Designing a minibinder against OsmC

The target was the osmotically inducible protein OsmC from Pseudomonadota.

Target sequence: MEISAHIRNRPNEHEVRLSTAGAGQRLAVAAKASGSGSAVNGGELLMAALATCYCNDLYREAARLGIEITGCEVVATAQFNGVGLGAESVVYSAKVESSASPEQVELLFVETDRLAEIHNTLRAGCPVQRVAWHEPEREQGQSHTSSADGSRPELKR

Starting binder: SRSLTRTQREQLRQAGRQPDRIEAAIELLPVEKTASPEDKPRIRAIFRAFIRNDRPRARRLLREILA

Predicted starting complex, target first:
């Protein structure tokens, strides 16, 4: 299953399109009010990816384990200590709304941590490679035509 | 415990054979759900011991409930 993000940025314009297996959606991210780029930086989006993944995985694993939850909160933080440096001290925590016992909730947290795809991607040190530009594929399920431009996704610190 | 069913006894034995404490705890979820009111607190104590990585305690409690 392929997952992708397509960024288009120009002065006062910032467009984010996300896709899972060709099914697209948009994410609202403002252009930076002054200067270039987006109002939300890459580190913020990385923490949002960790928190989103864990939150969604909590519901997935809760259903599989038969542990009922009716809500969750996830906070992820990291240190970015200089230009061009990777994240350090990445930590996260979560709480759930549930009538399950504290021990069952702890099992849910531990199992979900083990199975969290974005966490495991970072833990493994997944390689990242720059490749030649290719035009993005058309969005599935719509008669829309998506336009691609020549910009590359920007690596944020 | 005289109130455990044959299926519950086998589920408890299977949990005791799991080398991974988390997999052992997962094996206990259906047992706790179906257990009698008398057995539920004992199964929860075994579950707690696995979660806390107290394997000697989990083994002792398993032996006691299966006796």
């Amino acid at each position: 299953m392929e997952i992708s993000a397509h960024i288009r940025n120009r002065p006062n314009e910032h467009e984010v399109r996300l896709s899972t297996a060709g099914a697209g959606q948009r994410l609202a991210v403002a252009a930076k009010a002054s200067g270039s780029g987006s109002a939300v930086n890459g580190g913020e989006l990385l923490m949002a990816a960790l928190a989103t993944c864990y939150c969604n995985d909590l519901y997935r694993e809760a259903a599989r384990l038969g542990i009922e939850i009716t809500g969750c909160e996830v906070v992820a933080t990291a240190q970015f200590n200089g230009v061009g440096l990777g994240a350090e001290s990445v930590v996260y925590s979560a709480k759930v709304e549930s009538s399950a016992s504290p021990e069952q909730v702890e099992l849910l947290f531990v199992e979900t941590d083990r199975l969290a795809e974005i966490h495991n991607t970072l833990r493994a040190g997944c390689p990242v490679q720059r490749v030649a530009w290719h035009e993005p594929e058309r969005e599935q399920g719509q008669s829309h035509t998506s336009s691609a431009d020549g910009s590359r996704p920007e690596l944020k610190r | 415990s005289r109130s455990l069913t044959r299926t519950q006894r086998e589920q408890l034995r299977q949990a005791g054979r799991q080398p991974d404490r988390i997999e052992a705890a997962i094996e206990l979820l259906p047992v706790e759900k179906t257990a009698s009111p008398e057995d539920k607190p004992r199964i929860r104590a075994i579950f707690r011991a696995f979660i806390r990585n107290d394997r000697p305690r989990a083994r002792r409690l398993l032996r006691e409930i299966l006796a």

Nothing here was measured in an experiment; all structures and binding effects are computational predictions.

1. The first mutant swapped the binder's isoleucine 26 to methionine, leucine 29 to tyrosine, arginine 48 to tyrosine and isoleucine 51 to threonine. The predicted call was reduced binding. The swaps lay in helices 2 and 3, but neither design could be placed reliably on the target, so no contacts explained the result.

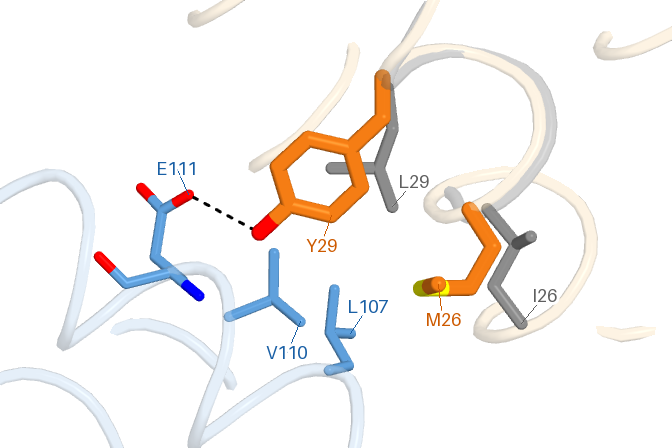
Leucine 29 to tyrosine and isoleucine 26 to methionine, with old side chains in gray, new ones in orange and target Leu107, Val110 and Glu111 in blue. Only one of the repeated predictions is pictured each time, with dashes for its possible hydrogen bonds; the text goes by what most predictions agree on, which may be fewer bonds.

2. Leucine 29 to alanine with arginine 52 to glutamine was computed against the running best, still the starting binder, and came out negative for binding. Helix 2 gave up hydrophobic bulk and helix 3 a positive charge, but with the docking still uncertain, the cause stayed unclear.

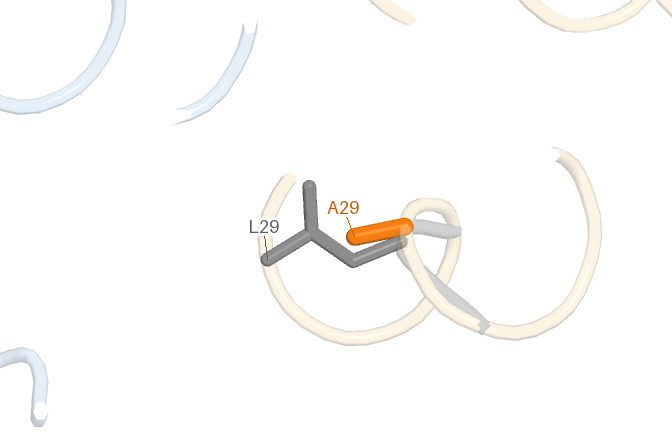
Leucine 29 to alanine, with no target residue near enough to show.

3. The binder was changed by glutamine 11 to arginine and phenylalanine 47 to leucine. What followed was a large predicted gain in binding. The binder now took a definite position, with its Leu47 in helix 3 resting against target Glu103, while its Arg11 in helix 1 made no lasting contact. Leucine may have fitted where an aromatic ring could not, though neither swap was tested alone. Both were carried forward.

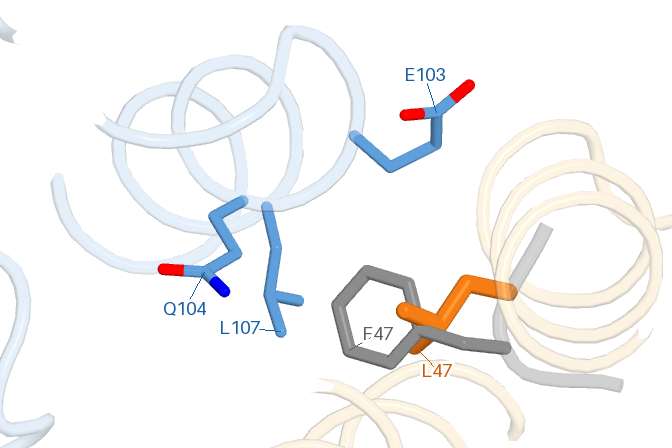
Phenylalanine 47 to leucine, with target Glu103, Gln104 and Leu107.

4. Introducing alanine 25 to tyrosine, leucine 29 to tryptophan, glutamate 32 to glutamine and lysine 33 to asparagine gave a steep decline in predicted binding. On binder helix 2, Ala25 and Leu29 had both touched target Leu107, while Glu32 and Lys33 had supplied hydrogen bonds. The mutant no longer docked convincingly, perhaps because two large rings crowded a close-fitting surface.

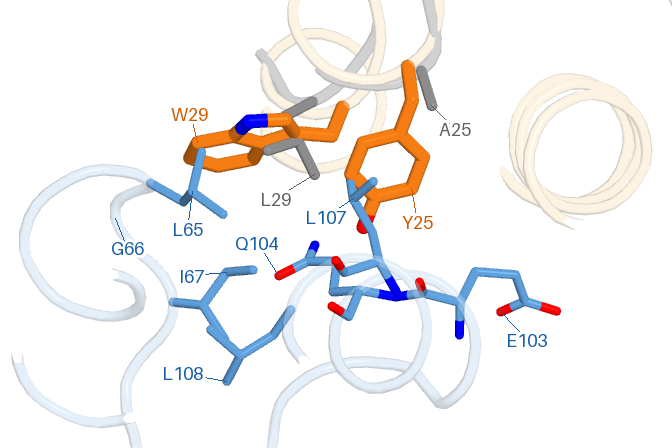
Leucine 29 to tryptophan and alanine 25 to tyrosine, with target residues including Leu65, Gln104 and Leu107.

5. Next came isoleucine 26 to lysine, leucine 29 to valine, glutamate 32 to aspartate and lysine 33 to glutamine. The prediction was enhanced binding. Like isoleucine, binder Lys26 lay against target Leu65, but it added a salt bridge to Glu111, despite the target's positive Arg64 and Arg114 nearby. Binder Val29 kept the contact with target Gln104 and traded Leu65 and Leu107 for Ile67. Binder Asp32 preserved hydrogen bonds to target Ser101 and Gln104, and binder Gln33 kept one to the target's Gly66 backbone while adding one to Gln104. The new polar links plausibly helped, and all four swaps entered the running best together.

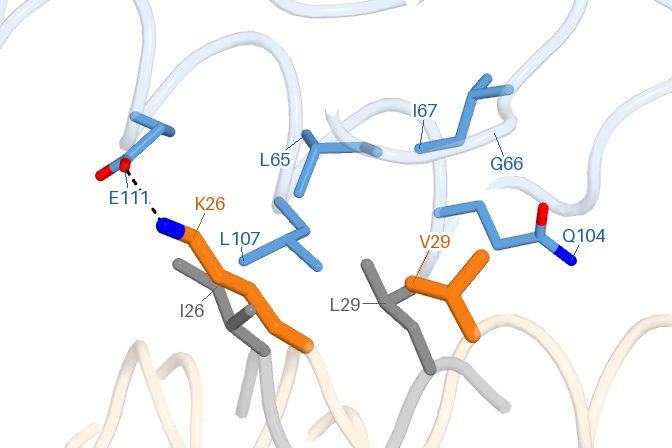
Leucine 29 to valine and isoleucine 26 to lysine, with target residues including Leu65, Ile67 and Glu111.

6. Computed against the running best, arginine 21 to lysine with alanine 25 to proline was strongly negative for binding. Binder position 21 lost only a glancing touch on target Val110. Pro25 still met target Leu107, but binder Ile22 slipped off that residue and binder Lys26 left target Leu65. Binder Arg55 also came near the similarly charged target Arg114. Proline lacks the backbone hydrogen that helices rely on and may have distorted helix 2.

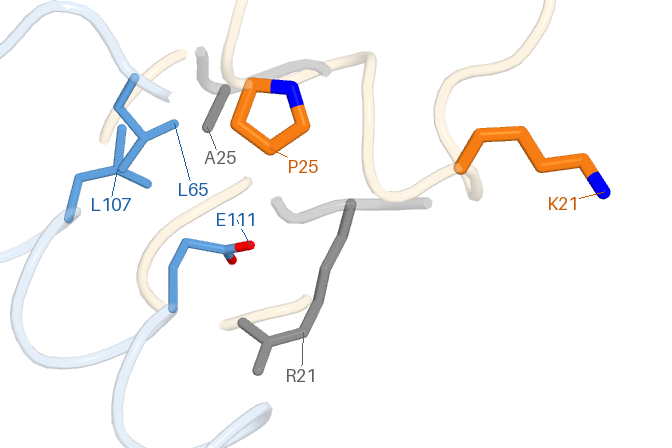
Alanine 25 to proline and arginine 21 to lysine, with target Leu65, Leu107 and Glu111.

7. The binder was altered by alanine 25 to proline, glutamine 33 to tyrosine, leucine 47 to phenylalanine and arginine 48 to lysine. Severe impairment of predicted binding followed. No reliable complex emerged. The swaps reached contacts on both binding helices, including the salt bridge from binder Arg48 to target Glu103, so none could be blamed alone.

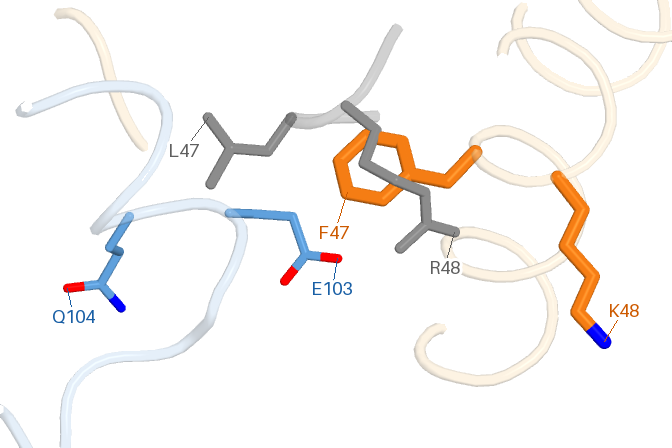
Leucine 47 to phenylalanine and arginine 48 to lysine, with target Glu103 and Gln104.

8. Introducing alanine 25 to serine, glutamine 33 to phenylalanine, leucine 47 to phenylalanine and arginine 48 to histidine produced a large drop in modelled binding. The binder's placement became uncertain. Phenylalanine cannot make glutamine's side-chain hydrogen bonds, and mostly neutral histidine is a poor substitute for arginine opposite target Glu103; either could have contributed.

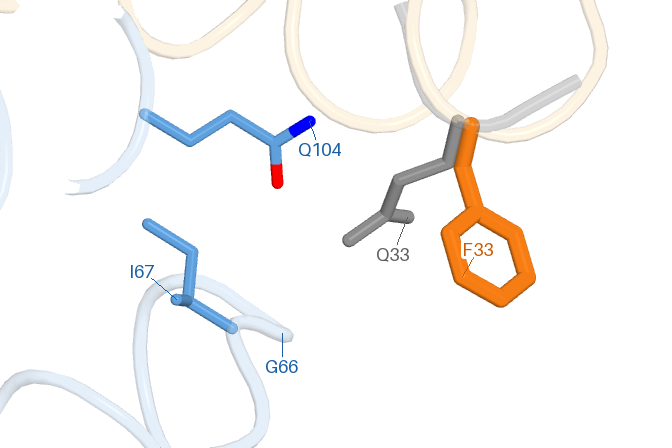
Glutamine 33 to phenylalanine, with target Gly66, Ile67 and Gln104.

9. This mutant combined arginine 21 to glutamate, valine 29 to alanine, glutamine 33 to lysine and leucine 47 to isoleucine. The predicted call was much weaker binding. It found no dependable position on the target. Alanine may have been too short to replace valine against target Ile67 and Gln104, though the other swaps clouded that reading.

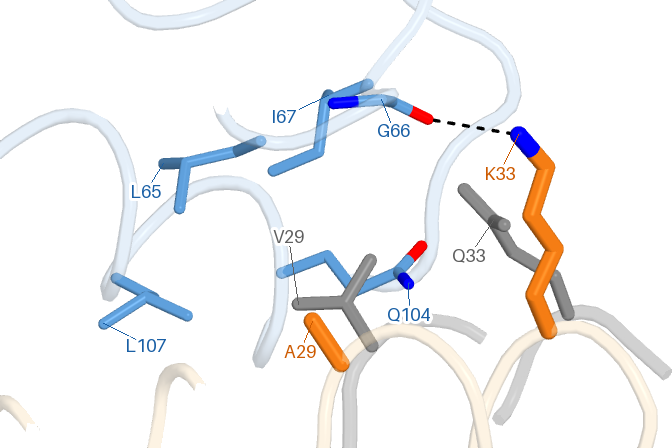
Valine 29 to alanine and glutamine 33 to lysine, with target residues including Gly66, Ile67 and Gln104.

10. Isoleucine 22 to histidine, alanine 25 to threonine, glutamine 33 to leucine and isoleucine 51 to leucine were computed together, with a sharply negative outcome for binding. Binder Ile22, Ala25 and Ile51 had all gathered around target Leu107, whereas the mutant had no clear docking. Adding polarity beside that leucine and removing the hydrogen bonds of binder Gln33 were both possible costs.

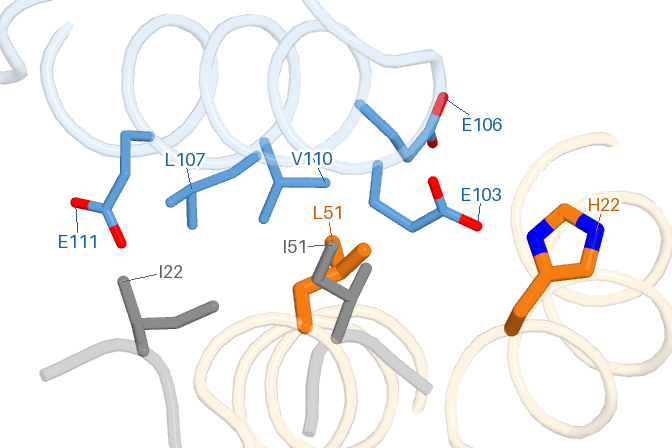
Isoleucine 51 to leucine and isoleucine 22 to histidine, with target residues including Glu106, Leu107 and Val110.

11. The binder was changed by glutamine 33 to arginine and leucine 47 to isoleucine. What followed was a major loss of predicted binding. Binder Arg33 still bonded to the target's Gly66 backbone but not to its Gln104, and binder Ile47 still touched target Glu103. The missing hydrogen bond may have mattered, as may isoleucine's different branching.

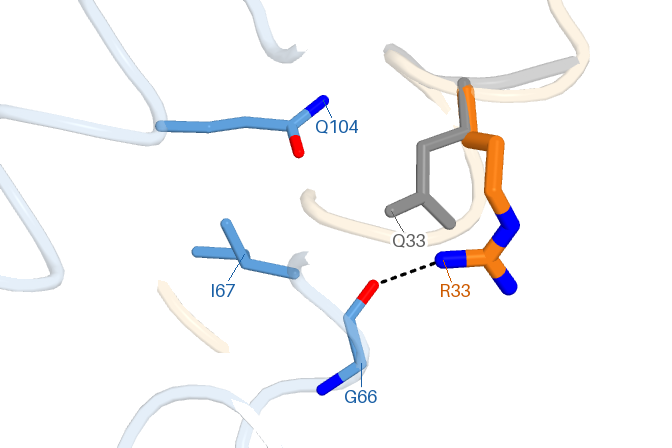
Glutamine 33 to arginine, with target Gly66, Ile67 and Gln104.

12. Swapping lysine 26 to arginine and aspartate 32 to serine brought a steep fall in computed binding. Binder Arg26 stayed against target Leu65 but made no salt bridge to Glu111. The shorter binder Ser32 bonded to target Gln104 but not Ser101, and neither it nor binder Val29 nestled against that glutamine any longer. Helix 2 seemed to have loosened in two places.

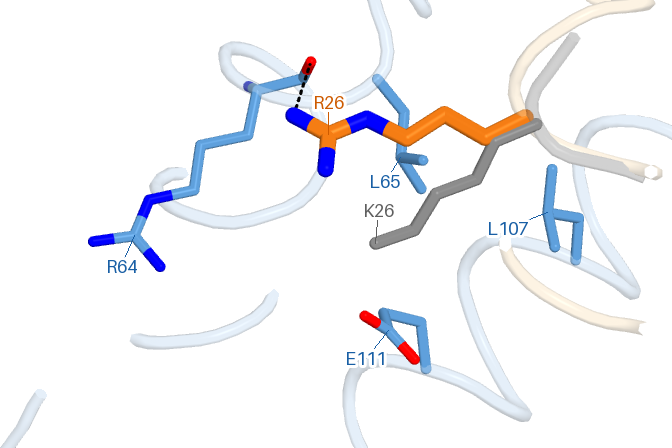
Lysine 26 to arginine, with target Arg64, Leu65, Leu107 and Glu111.

13. Aspartate 32 to glutamine was examined alone. The prediction was reduced binding. Hydrogen bonds to target Ser101 and Gln104 survived, but binder residues 32 and 29 both lost their close packing with Gln104. This suggested that aspartate's compact shape or charge mattered beyond its hydrogen bonds.

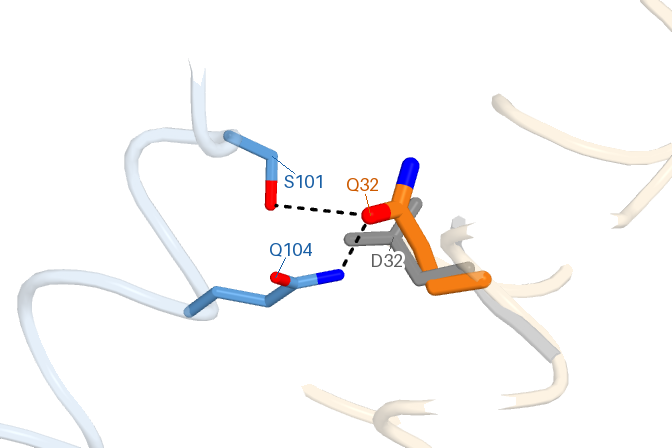
Aspartate 32 to glutamine, with target Ser101 and Gln104.

14. Computed against the running best, alanine 25 to leucine was strongly negative for binding. Binder Leu25 touched target Leu107 as alanine had, while binder Ile22 lost its contact there. The extra bulk probably wedged the surfaces apart, even though leucine is chemically suited to a hydrophobic partner.

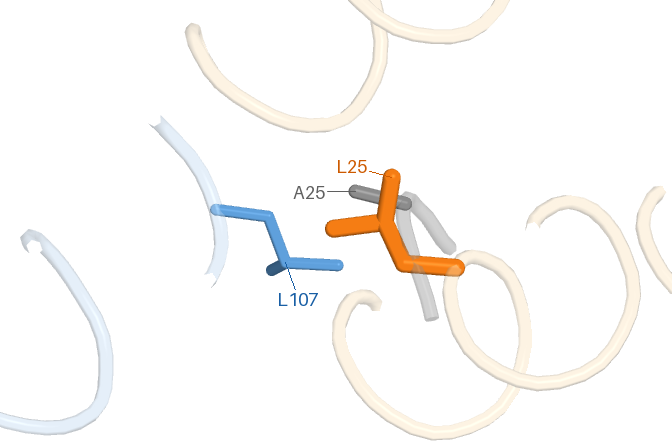
Alanine 25 to leucine, with target Leu107.

15. The binder was changed by isoleucine 51 to leucine, and enhanced predicted binding followed. Binder Leu51 kept target Glu106 and Leu107 and also reached Glu103. Meanwhile target Leu107 gained contact with binder Lys26 and lost it with binder Ile22. Moving the side chain's branch away from the backbone may have improved the fit or steadied helix 3. The swap was kept; in mutant 10, its companions had evidently masked any benefit.

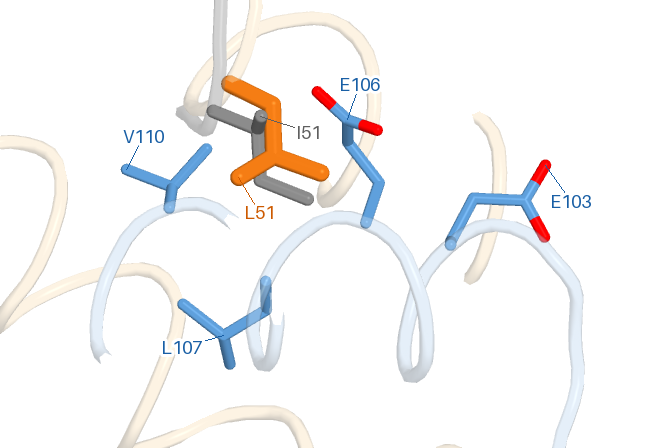
Isoleucine 51 to leucine, with target Glu103, Glu106, Leu107 and Val110.

16. Introducing lysine 26 to arginine by itself gave a decline in predicted binding. On the target, the new arginine kept Leu65, lost both Leu107 and the Glu111 salt bridge, and sat near Arg64 instead of Arg114. Positive charge alone was apparently not enough without lysine's shape and reach.

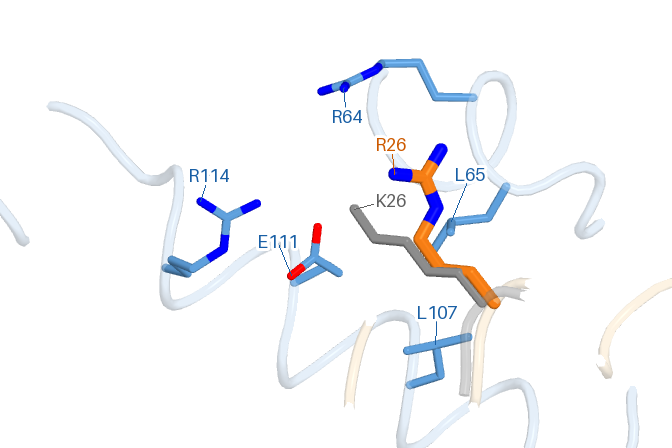
Lysine 26 to arginine, with target Arg64, Leu65, Leu107, Glu111 and Arg114.

17. This mutant paired arginine 21 to proline with serine 36 to alanine. The predicted call was stronger binding. Neither position held a stable target contact before or after. However, target Arg114 gained a salt bridge with binder Asp20 and contact with binder Ile22, and no longer sat close to binder Lys26. Binder Leu51 let go of target Glu103. Proline often suits the start of a helix and may have reshaped the entry to helix 2, though the loop swap at 36 could also have contributed. Both were kept.

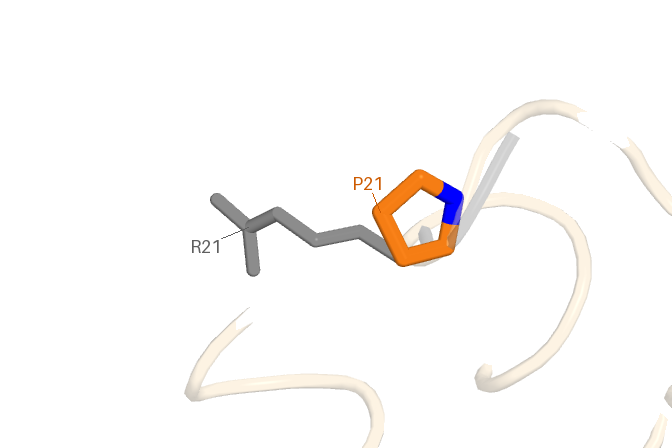
Arginine 21 to proline, with no target residue near enough to show.

Mutant 17 was the best overall, combining the swaps of mutants 3, 5, 15 and 17. It had a confidently modelled interface and was predicted to bind far better than the start.

Final binder: SRSLTRTQRERLRQAGRQPDPIEAAKELVPVDQTAAPEDKPRIRAILRAFLRNDRPRARRLLREILA

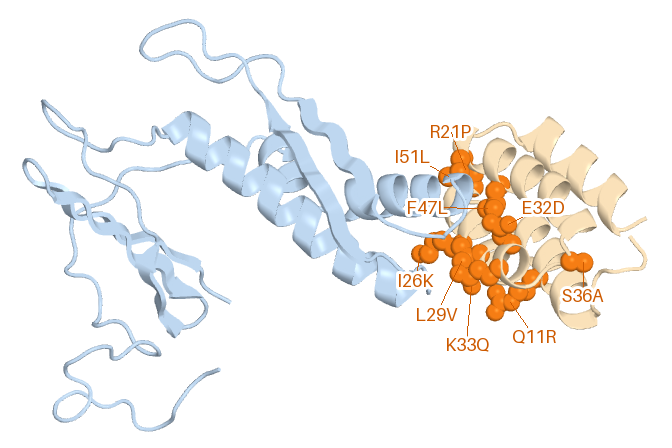
The whole final complex, with the target pale blue, the binder pale orange and side chains that differ from the start as orange spheres.

The predictions favored a binder that laid two helices around target Leu107 and bordered it with polar links. On helix 2, that meant a small alanine at 25 against Leu107, and a lysine at 26 that lay along target Leu65 and Leu107 while pairing with Glu111. A compact valine at 29 met target Ile67, and aspartate at 32 and glutamine at 33 between them hydrogen-bonded to target Ser101, Gln104 and the Gly66 backbone. Near the start of that helix, binder Asp20 and Glu23 paired with target Arg114, and hydrophobic binder Ile22 covered target Val110.

On helix 3, the predictions favored leucine at 51 against target Glu106 and Leu107, with binder Arg44, Leu47 and the salt-bridging Arg48 around target Glu103. Single swaps argued against bulky leucine at 25, arginine at 26 and glutamine at 32. Combined swaps argued, less certainly, against proline at 25, phenylalanine or isoleucine at 47, and giving up the hydrogen bonds of glutamine at 33.